Shaping a minibinder for a bacterial Panacea domain

The surface this binder covers runs from a patch rich in aromatic side chains, across a helical stretch dotted with acidic residues, to the end of the target chain. It belongs to a bacterial antitoxin SocA-like Panacea domain-containing protein. The binder is a 66-residue minibinder with three helices and a short tail. Nothing here is measured in an experiment: structures and binding effects alike are computational predictions.

Target sequence: MSCFDIADYFIWLANETGSFISNLKLQKLVYYAQAWHIALYDDPLFAEDFQAWVHGPVIPSLYQKYKTFGWQPILEDADPKLPEDVFQFLDEVAEEYFACDAYELEQMTHAEAPWDWARGDLPSDASSNEVIKKEWMKEYYGARVEED

Starting binder sequence: REGLSPEEREADEEYLHEKARLLGDPEANEERKRRTGERAFEFLVEKRGVDPEEYAKRRRRMRPQR

The two are predicted to dock like this:
């Protein structure tokens, strides 16, 4: 399973609900899907790494795929082909995050340790391709899992 | 690595447009977010078979810092 398979879920949901989803919003939704899957199951959904860009976590190959839309909504059909357990997990991620705009999601990731640790002492406007380690995502989000 | 990559420059432009849109009409933005959440909830219940009562319980286990 790749990050593109997870991205297809969120694009599909946006299409089905008539919702706005930009490239930057997509990156953050895919980030939280990976982060919480690691936190809950100790199992990454995909192998691709996030980099700690100025505006939050980004997978460069995923960004490149949708960059032609710029800041506009991604207007592509998507048909996610996912195992049902993954589909149900992504429904939970959407419940929590899908209504947030990209600006809010960026601010949230900036306030969270995995992105911040990858930035280190870099100025807030400095370029970085540092990888956000999966071990850091496990540590931070794992400590924040709550049972209902 | 030094300097912004072409992709980072494009992402910076996307961010600036998103920020300008959000700050230009905060009330419209809040209404859009409410509608997005309502449409997603309705879709999950109607098309995914999510139980509304279980939906409310389960969505709390992912608790980002606030």
């Amino acid at each position: 399973m790749s990050c593109f398979d997870i991205a297809d879920y969120f694009i599909w949901l946006a299409n089905e609900t008539g919702s706005f989803i930009s490239n930057l919003k997509l990156q953050k939704l895919v980030y939280y899907a990976q982060a919480w899957h690691i936190a809950l199951y100790d199992d990454p959904l995909f192998a691709e790494d996030f980099q700690a860009w100025v505006h939050g976590p980004v997978i460069p190959s995923l960004y490149q795929k949708y960059k032609t839309f710029g800041w506009q909504p991604i207007l592509e059909d998507a048909d996610p082909k996912l195992p049902e357990d993954v589909f149900q997990f992504l429904d939970e991620v959407a419940e929590e995050y899908f209504a947030c705009d990209a600006y809010e999601l960026e601010q949230m990731t900036h306030a969270e340790a995995p992105w911040d640790w990858a930035r280190g002492d870099l100025p807030s406007d400095a370029s970085s391709n540092e990888v956000i380690k999966k071990e850091w995502m496990k540590e931070y989000y794992g400590a924040r899992v709550e049972e209902d | 690595r030094e300097g912004l990559s072409p992709e980072e420059r494009e992402a910076d432009e996307e961010y600036l447009h998103e920020k300008a849109r959000l700050l230009g009409d905060p009330e419209a933005n809040e209404e859009r977010k409410r509608r997005t959440g309502e449409r997603a909830f309705e879709f999950l219940v109607e098309k995914r078979g999510v139980d509304p009562e279980e939906y409310a319980k389960r969505r709390r286990r992912m608790r980002p810092q606030r």

Each step makes one or two mutations in the parent, meaning the best design so far, and is compared with it. Mutations are always in the binder and carry forward only when a variant becomes the new parent.

1. Q: Binder Met62, just past helix 3, rests against target Trp36, Phe89, Glu92 and Val93. What does Met62Arg do? A: Predicted binding is about the same, so the parent stays. The arginine forms a salt bridge with target Glu92 and touches Glu96, but the hydrophobic contacts go, and binder Arg61 loses its own bridge to Glu92. The gains and losses may cancel.

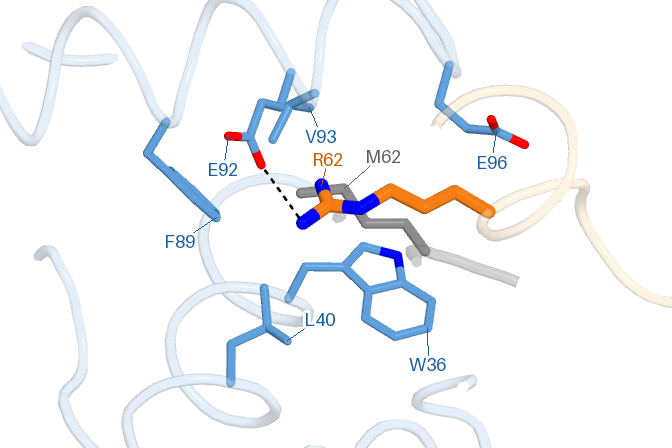
Met62Arg near target Trp36, Phe89, Glu92 and Glu96, with the old side chain gray, the new one orange and target residues blue. Each close-up shows one of several predicted models, with close polar atoms joined by dashes; the text follows the consensus of the predictions, so the two can differ.

2. Q: Binder Arg1 has no lasting target contact, and Lys19 in helix 1 lies against target Tyr103. What follows from Arg1Tyr with Lys19Gln? A: The variant is predicted to bind much like the parent. Tyr1 finds no steady partner and Gln19 still meets Tyr103, suggesting that this contact does not need a positive charge.

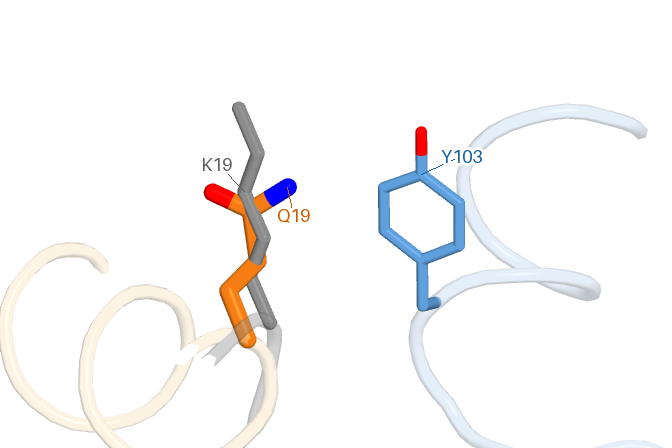
Lys19Gln beside target Tyr103.

3. Q: Binder Glu14 in helix 1 touches target Leu24, Tyr63, Gly70 and Trp71, with a hydrogen bond to Tyr63. How does Glu14Asp fare alongside Arg1His at the free end of the chain? A: The pair is predicted to bind more tightly and becomes the parent. Asp14 keeps the hydrogen bond and the Gly70 and Trp71 contacts, while His1 stays unengaged. Binder Leu23 now reaches target Tyr103, although binder His17 loses a hydrogen bond to Trp71. The shorter acid may fit this spot better, but neither mutation is tested alone.

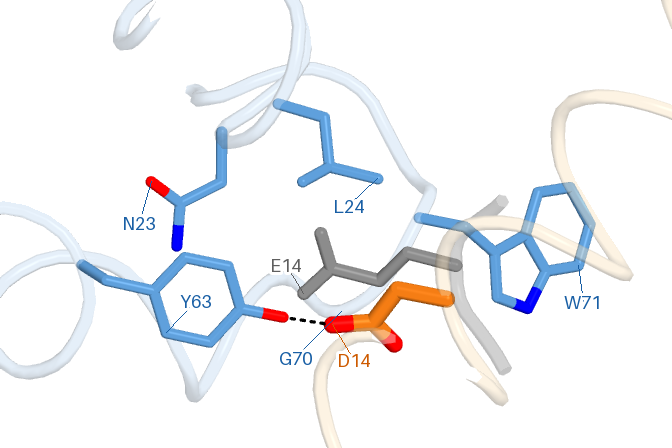
Glu14Asp among target Leu24, Tyr63, Gly70 and Trp71.

4. Q: Binder Tyr55 in helix 3 leans on target Glu95. What happens with Tyr55Ser? A: Predicted binding holds level, and the tyrosine stays. Serine hydrogen-bonds to Glu95, and binder Phe41 and Leu44 also come to touch that glutamate, perhaps making up for the missing ring.

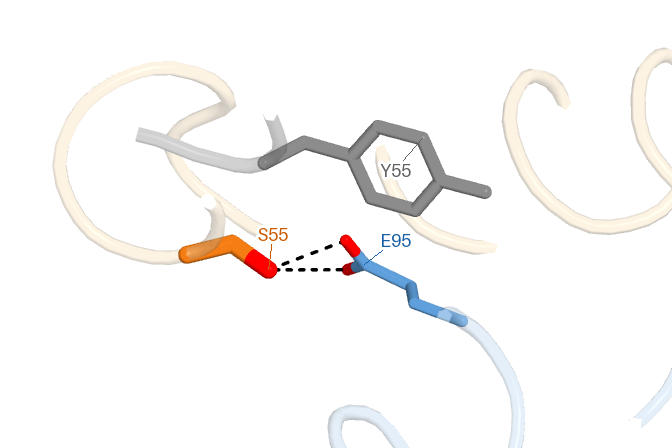
Tyr55Ser beside target Glu95.

5. Q: Binder Arg59 in helix 3 only grazes target Glu95 and Glu96, while Gln65 in the tail hydrogen-bonds to target Tyr140. What comes of Arg59Ser with Gln65Arg? A: There is no clear change in predicted binding. Ser59 settles against Glu95, and Arg65 has no steady partner, so the bond to Tyr140 appears dispensable.

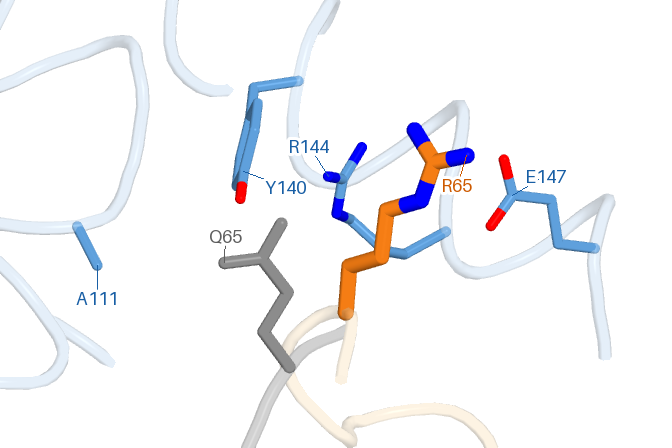
Gln65Arg near target Tyr140, Arg144 and Glu147.

6. Q: Binder Phe43 in helix 2 covers target Trp12, Leu13, Glu16 and Thr17. Binder Arg61 in helix 3 touches target Leu40, hydrogen-bonds to Tyr41 and pairs with Glu92. What do Phe43Tyr and Arg61Tyr do together? A: They leave predicted binding about where it was. Tyr43 keeps the same neighbours and adds a hydrogen bond to Glu16. Tyr61 gives up the salt bridge and lies against target Trp36, Leu40, Val145 and Asp148, which may be an even trade.

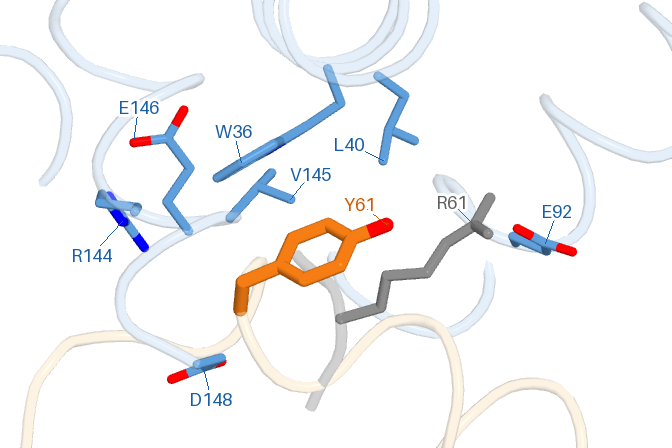
Arg61Tyr among target Trp36, Leu40, Glu92, Val145 and Asp148.

7. Q: Binder Gly3 in the opening loop brushes target Ser127, and Arg39 in helix 2 touches target Thr17 and hydrogen-bonds to its backbone. What about Gly3Lys with Arg39Leu? A: Modelled binding is similar to the parent's. Lys3 remains at the fringe, and Leu39 touches Thr17 without the hydrogen bond, which therefore seems to matter little.

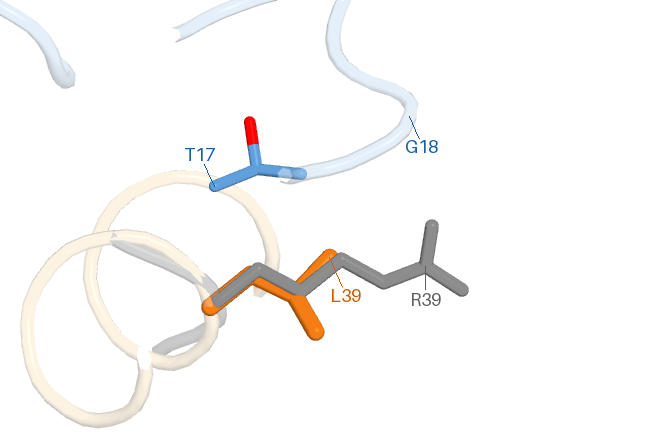
Arg39Leu beside target Thr17 and Gly18.

8. Q: Binder Met62 still sits among target Trp36, Phe89, Glu92 and Val93. How does Met62Trp compare? A: It is predicted to bind about equally well, and methionine stays. The large ring leaves Phe89, extends to target Leu40, Glu96 and Tyr97, and hydrogen-bonds to Glu92. Binder Arg58 loses its salt bridge to that glutamate, possibly offsetting the broader contact.

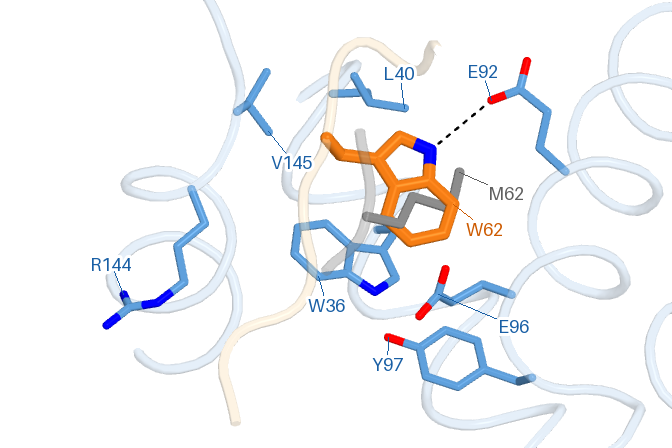
Met62Trp among target Trp36, Leu40, Glu92, Glu96 and Tyr97.

9. Q: Binder Arg59 makes only glancing contact with target Glu95 and Glu96. What does Arg59Ser do alone? A: Predicted binding is essentially unchanged. Serine nestles against target Glu92 and Glu95. An arginine that lies near acids without pairing with them probably contributes little.

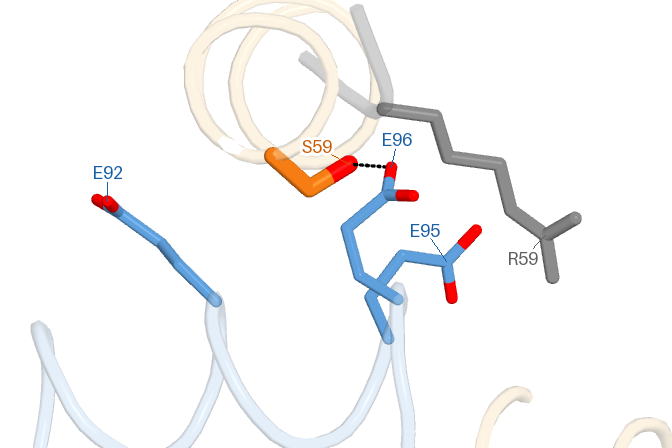
Arg59Ser near target Glu92, Glu95 and Glu96.

10. Q: Binder Tyr15 in helix 1 contacts target His55, Tyr103 and Glu106, hydrogen-bonding to the last, and binder Arg39 holds target Thr17. What results from Tyr15His with Arg39Leu? A: The predictions show no real shift in binding, and neither mutation is kept. His15 hydrogen-bonds to both His55 and Glu106, while Leu39 hardly reaches the target. Binder Asn29 and Lys33 lose their polar links to target Asp101, which may balance any gain.

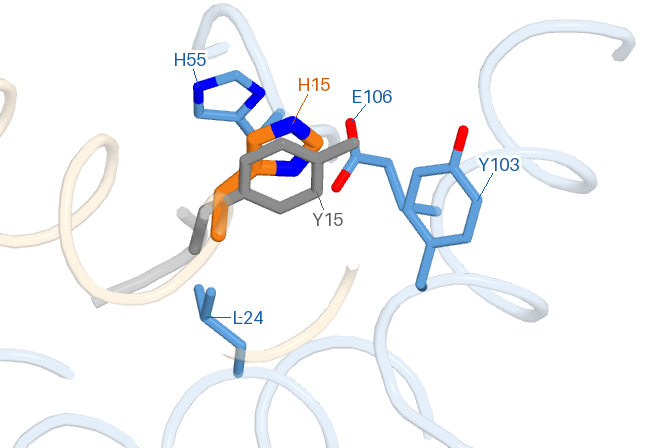
Tyr15His among target Leu24, His55, Tyr103 and Glu106.

11. Q: Binder Glu10 in helix 1 forms a salt bridge with target Lys67, and Tyr15 lies against target His55, Tyr103 and Glu106. What if Glu10Asp accompanies Tyr15His? A: This variant is predicted to bind more tightly, and both mutations carry forward. Asp10 leaves Lys67 for target Tyr63, touching it and hydrogen-bonding through the binder backbone. His15 again bonds to His55 and Glu106, and binder Asp14 gains a hydrogen bond to the backbone of target Trp71, as it also does in step 10. Smaller side chains may seat helix 1 more snugly, though step 10 suggests that histidine is no guarantee of this.

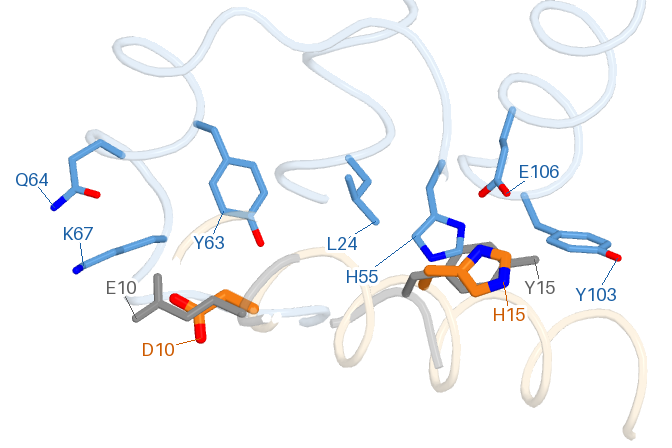
Tyr15His and Glu10Asp with target His55, Tyr63, Lys67, Tyr103 and Glu106.

12. Q: Binder Glu8 in helix 1 touches target Trp53 and hydrogen-bonds to Ser127 and the backbone of Ser128. Pro64 in the binder's tail rests on target Trp36 and Tyr141, with a backbone hydrogen bond to Arg144. What is the effect of Glu8Met with Pro64Met? A: The design is predicted to bind more weakly and is set aside. Met8 keeps Trp53 but loses both serine hydrogen bonds, and Met64 moves to target Glu96, Tyr97, Cys100 and Met108. Either the lost polar anchor or the loss of proline's rigidity could be responsible.

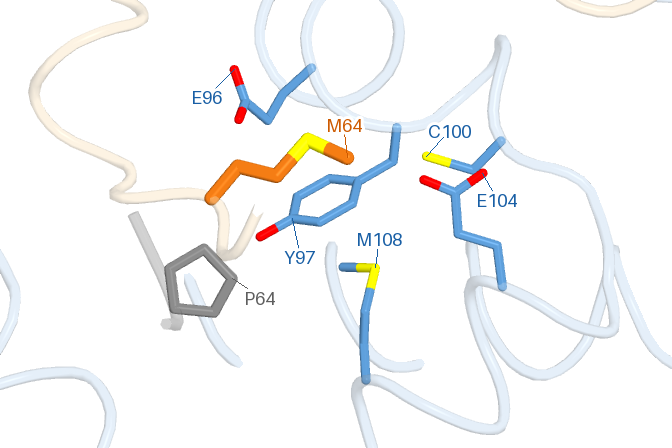
Pro64Met near target Glu96, Tyr97, Cys100 and Met108, with the old binder laid onto the new pose.

13. Q: In the present parent, binder Tyr55 still leans on target Glu95. How does Tyr55Ser fare here? A: It makes little difference to predicted binding. The serine hydroxyl bonds to Glu95, plausibly standing in for the ring's contact.

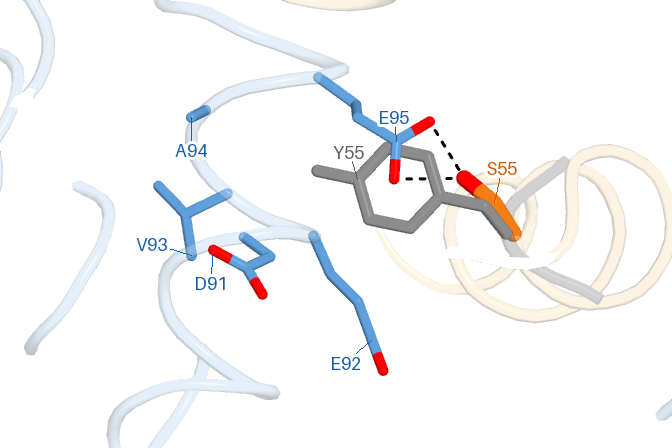
Tyr55Ser beside the target stretch from Asp91 to Glu95.

14. Q: Binder Leu22 in helix 1 lies against target Tyr103. What does Leu22Ala do? A: With alanine, the binder is predicted to bind more tightly, making this the new parent. Ala22 still touches Tyr103, and binder Leu23 rejoins it there. Binder Arg21 gains a hydrogen bond to the backbone of target Trp71, and binder Asn29 recovers one to target Asp101. This single mutation earns the credit, probably because removing bulk lets its neighbours approach the target.

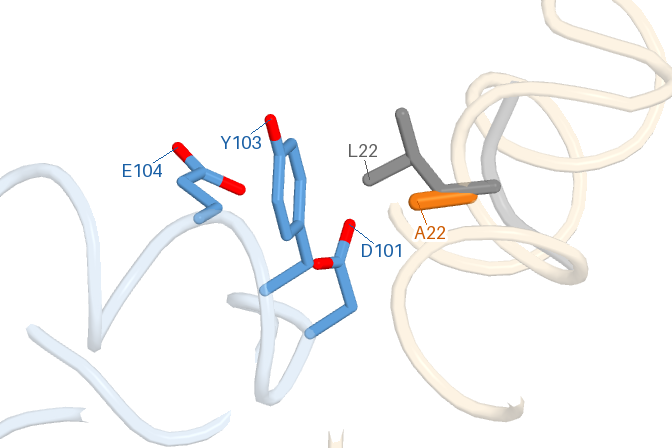
Leu22Ala near target Asp101, Tyr103 and Glu104.

15. Q: Binder Leu16 in helix 1 has no steady target partner, while Pro64 rests on target Trp36 and Tyr97 and makes backbone hydrogen bonds to Tyr140 and Arg144. What follows from Leu16Glu with Pro64Arg? A: Computed binding stays comparable, and the parent is retained. Glu16 remains out of contact and Arg64 merely skims target Met108. The contacts do not explain why losing the proline's interactions costs so little.

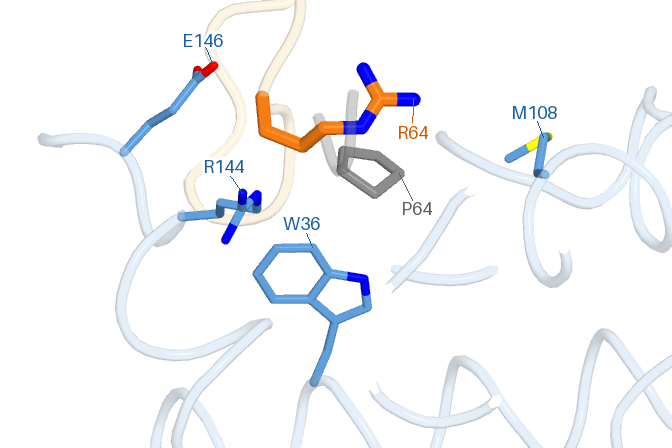
Pro64Arg near target Trp36, Met108 and Arg144, with the old binder laid onto the new pose.

16. Q: With Ala22 in the parent, binder Tyr55 continues to touch target Glu95. What does Tyr55Ser do in this setting? A: Predicted binding is again about even, so tyrosine remains. Ser55 hydrogen-bonds to Glu95 and binder Phe41 comes to touch it too, suggesting that either arrangement serves this glutamate.

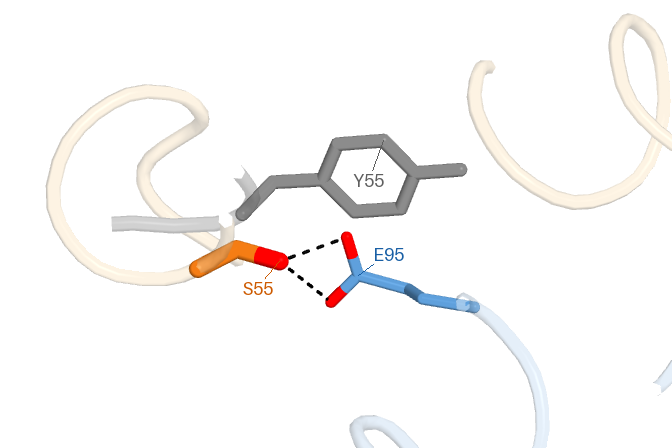
Tyr55Ser next to target Glu95.

The best design overall comes from step 14. It carries Arg1His, Glu10Asp, Glu14Asp, Tyr15His and Leu22Ala, has a confidently modelled interface, and is predicted to bind far more tightly than the starting design.

Final binder sequence: HEGLSPEERDADEDHLHEKARALGDPEANEERKRRTGERAFEFLVEKRGVDPEEYAKRRRRMRPQR

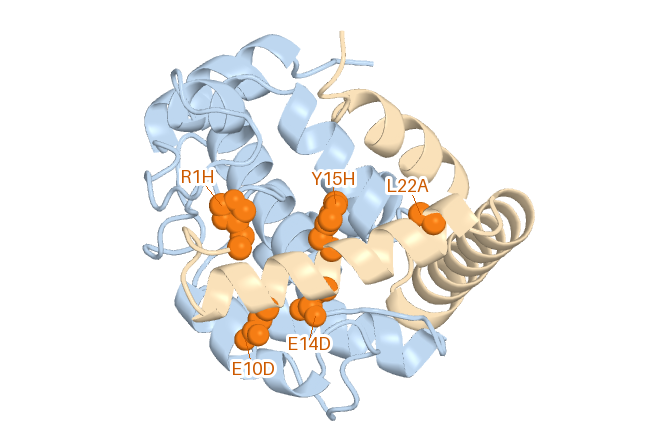
The whole final complex, with the target pale blue, the binder pale orange and side chains that differ from the start as orange spheres.

The predictions favor a binder whose first helix fits closely against the target's aromatic patch, and every improved variant shortens a side chain there. They favor aspartates at binder positions 10 and 14, beside target Tyr63 and Trp71, and a histidine at 15 that bonds to target His55 and Glu106, although these changes are only tested in pairs. The clearest preference is for a small side chain at binder position 22, facing target Tyr103.

Elsewhere in the modelled interface, an aromatic ring at binder position 43 covers target Trp12 and Leu13. Binder Lys33, Arg48, Arg58 and Arg61 supply positive charge to the target's acidic stretch from Glu84 to Glu104, and binder Met62 lies against target Trp36 and Phe89. Binder positions 55, 59 and 62 tolerate the replacements tried, with no predicted gain from extra size or charge at 62. The predictions argue against restoring leucine's bulk at 22 and against replacing binder Glu8 and Pro64 together with methionines. Since the proline is lost without clear cost in step 15, the more likely feature to protect is an acid at position 8 that can hydrogen-bond to target Ser127 and Ser128.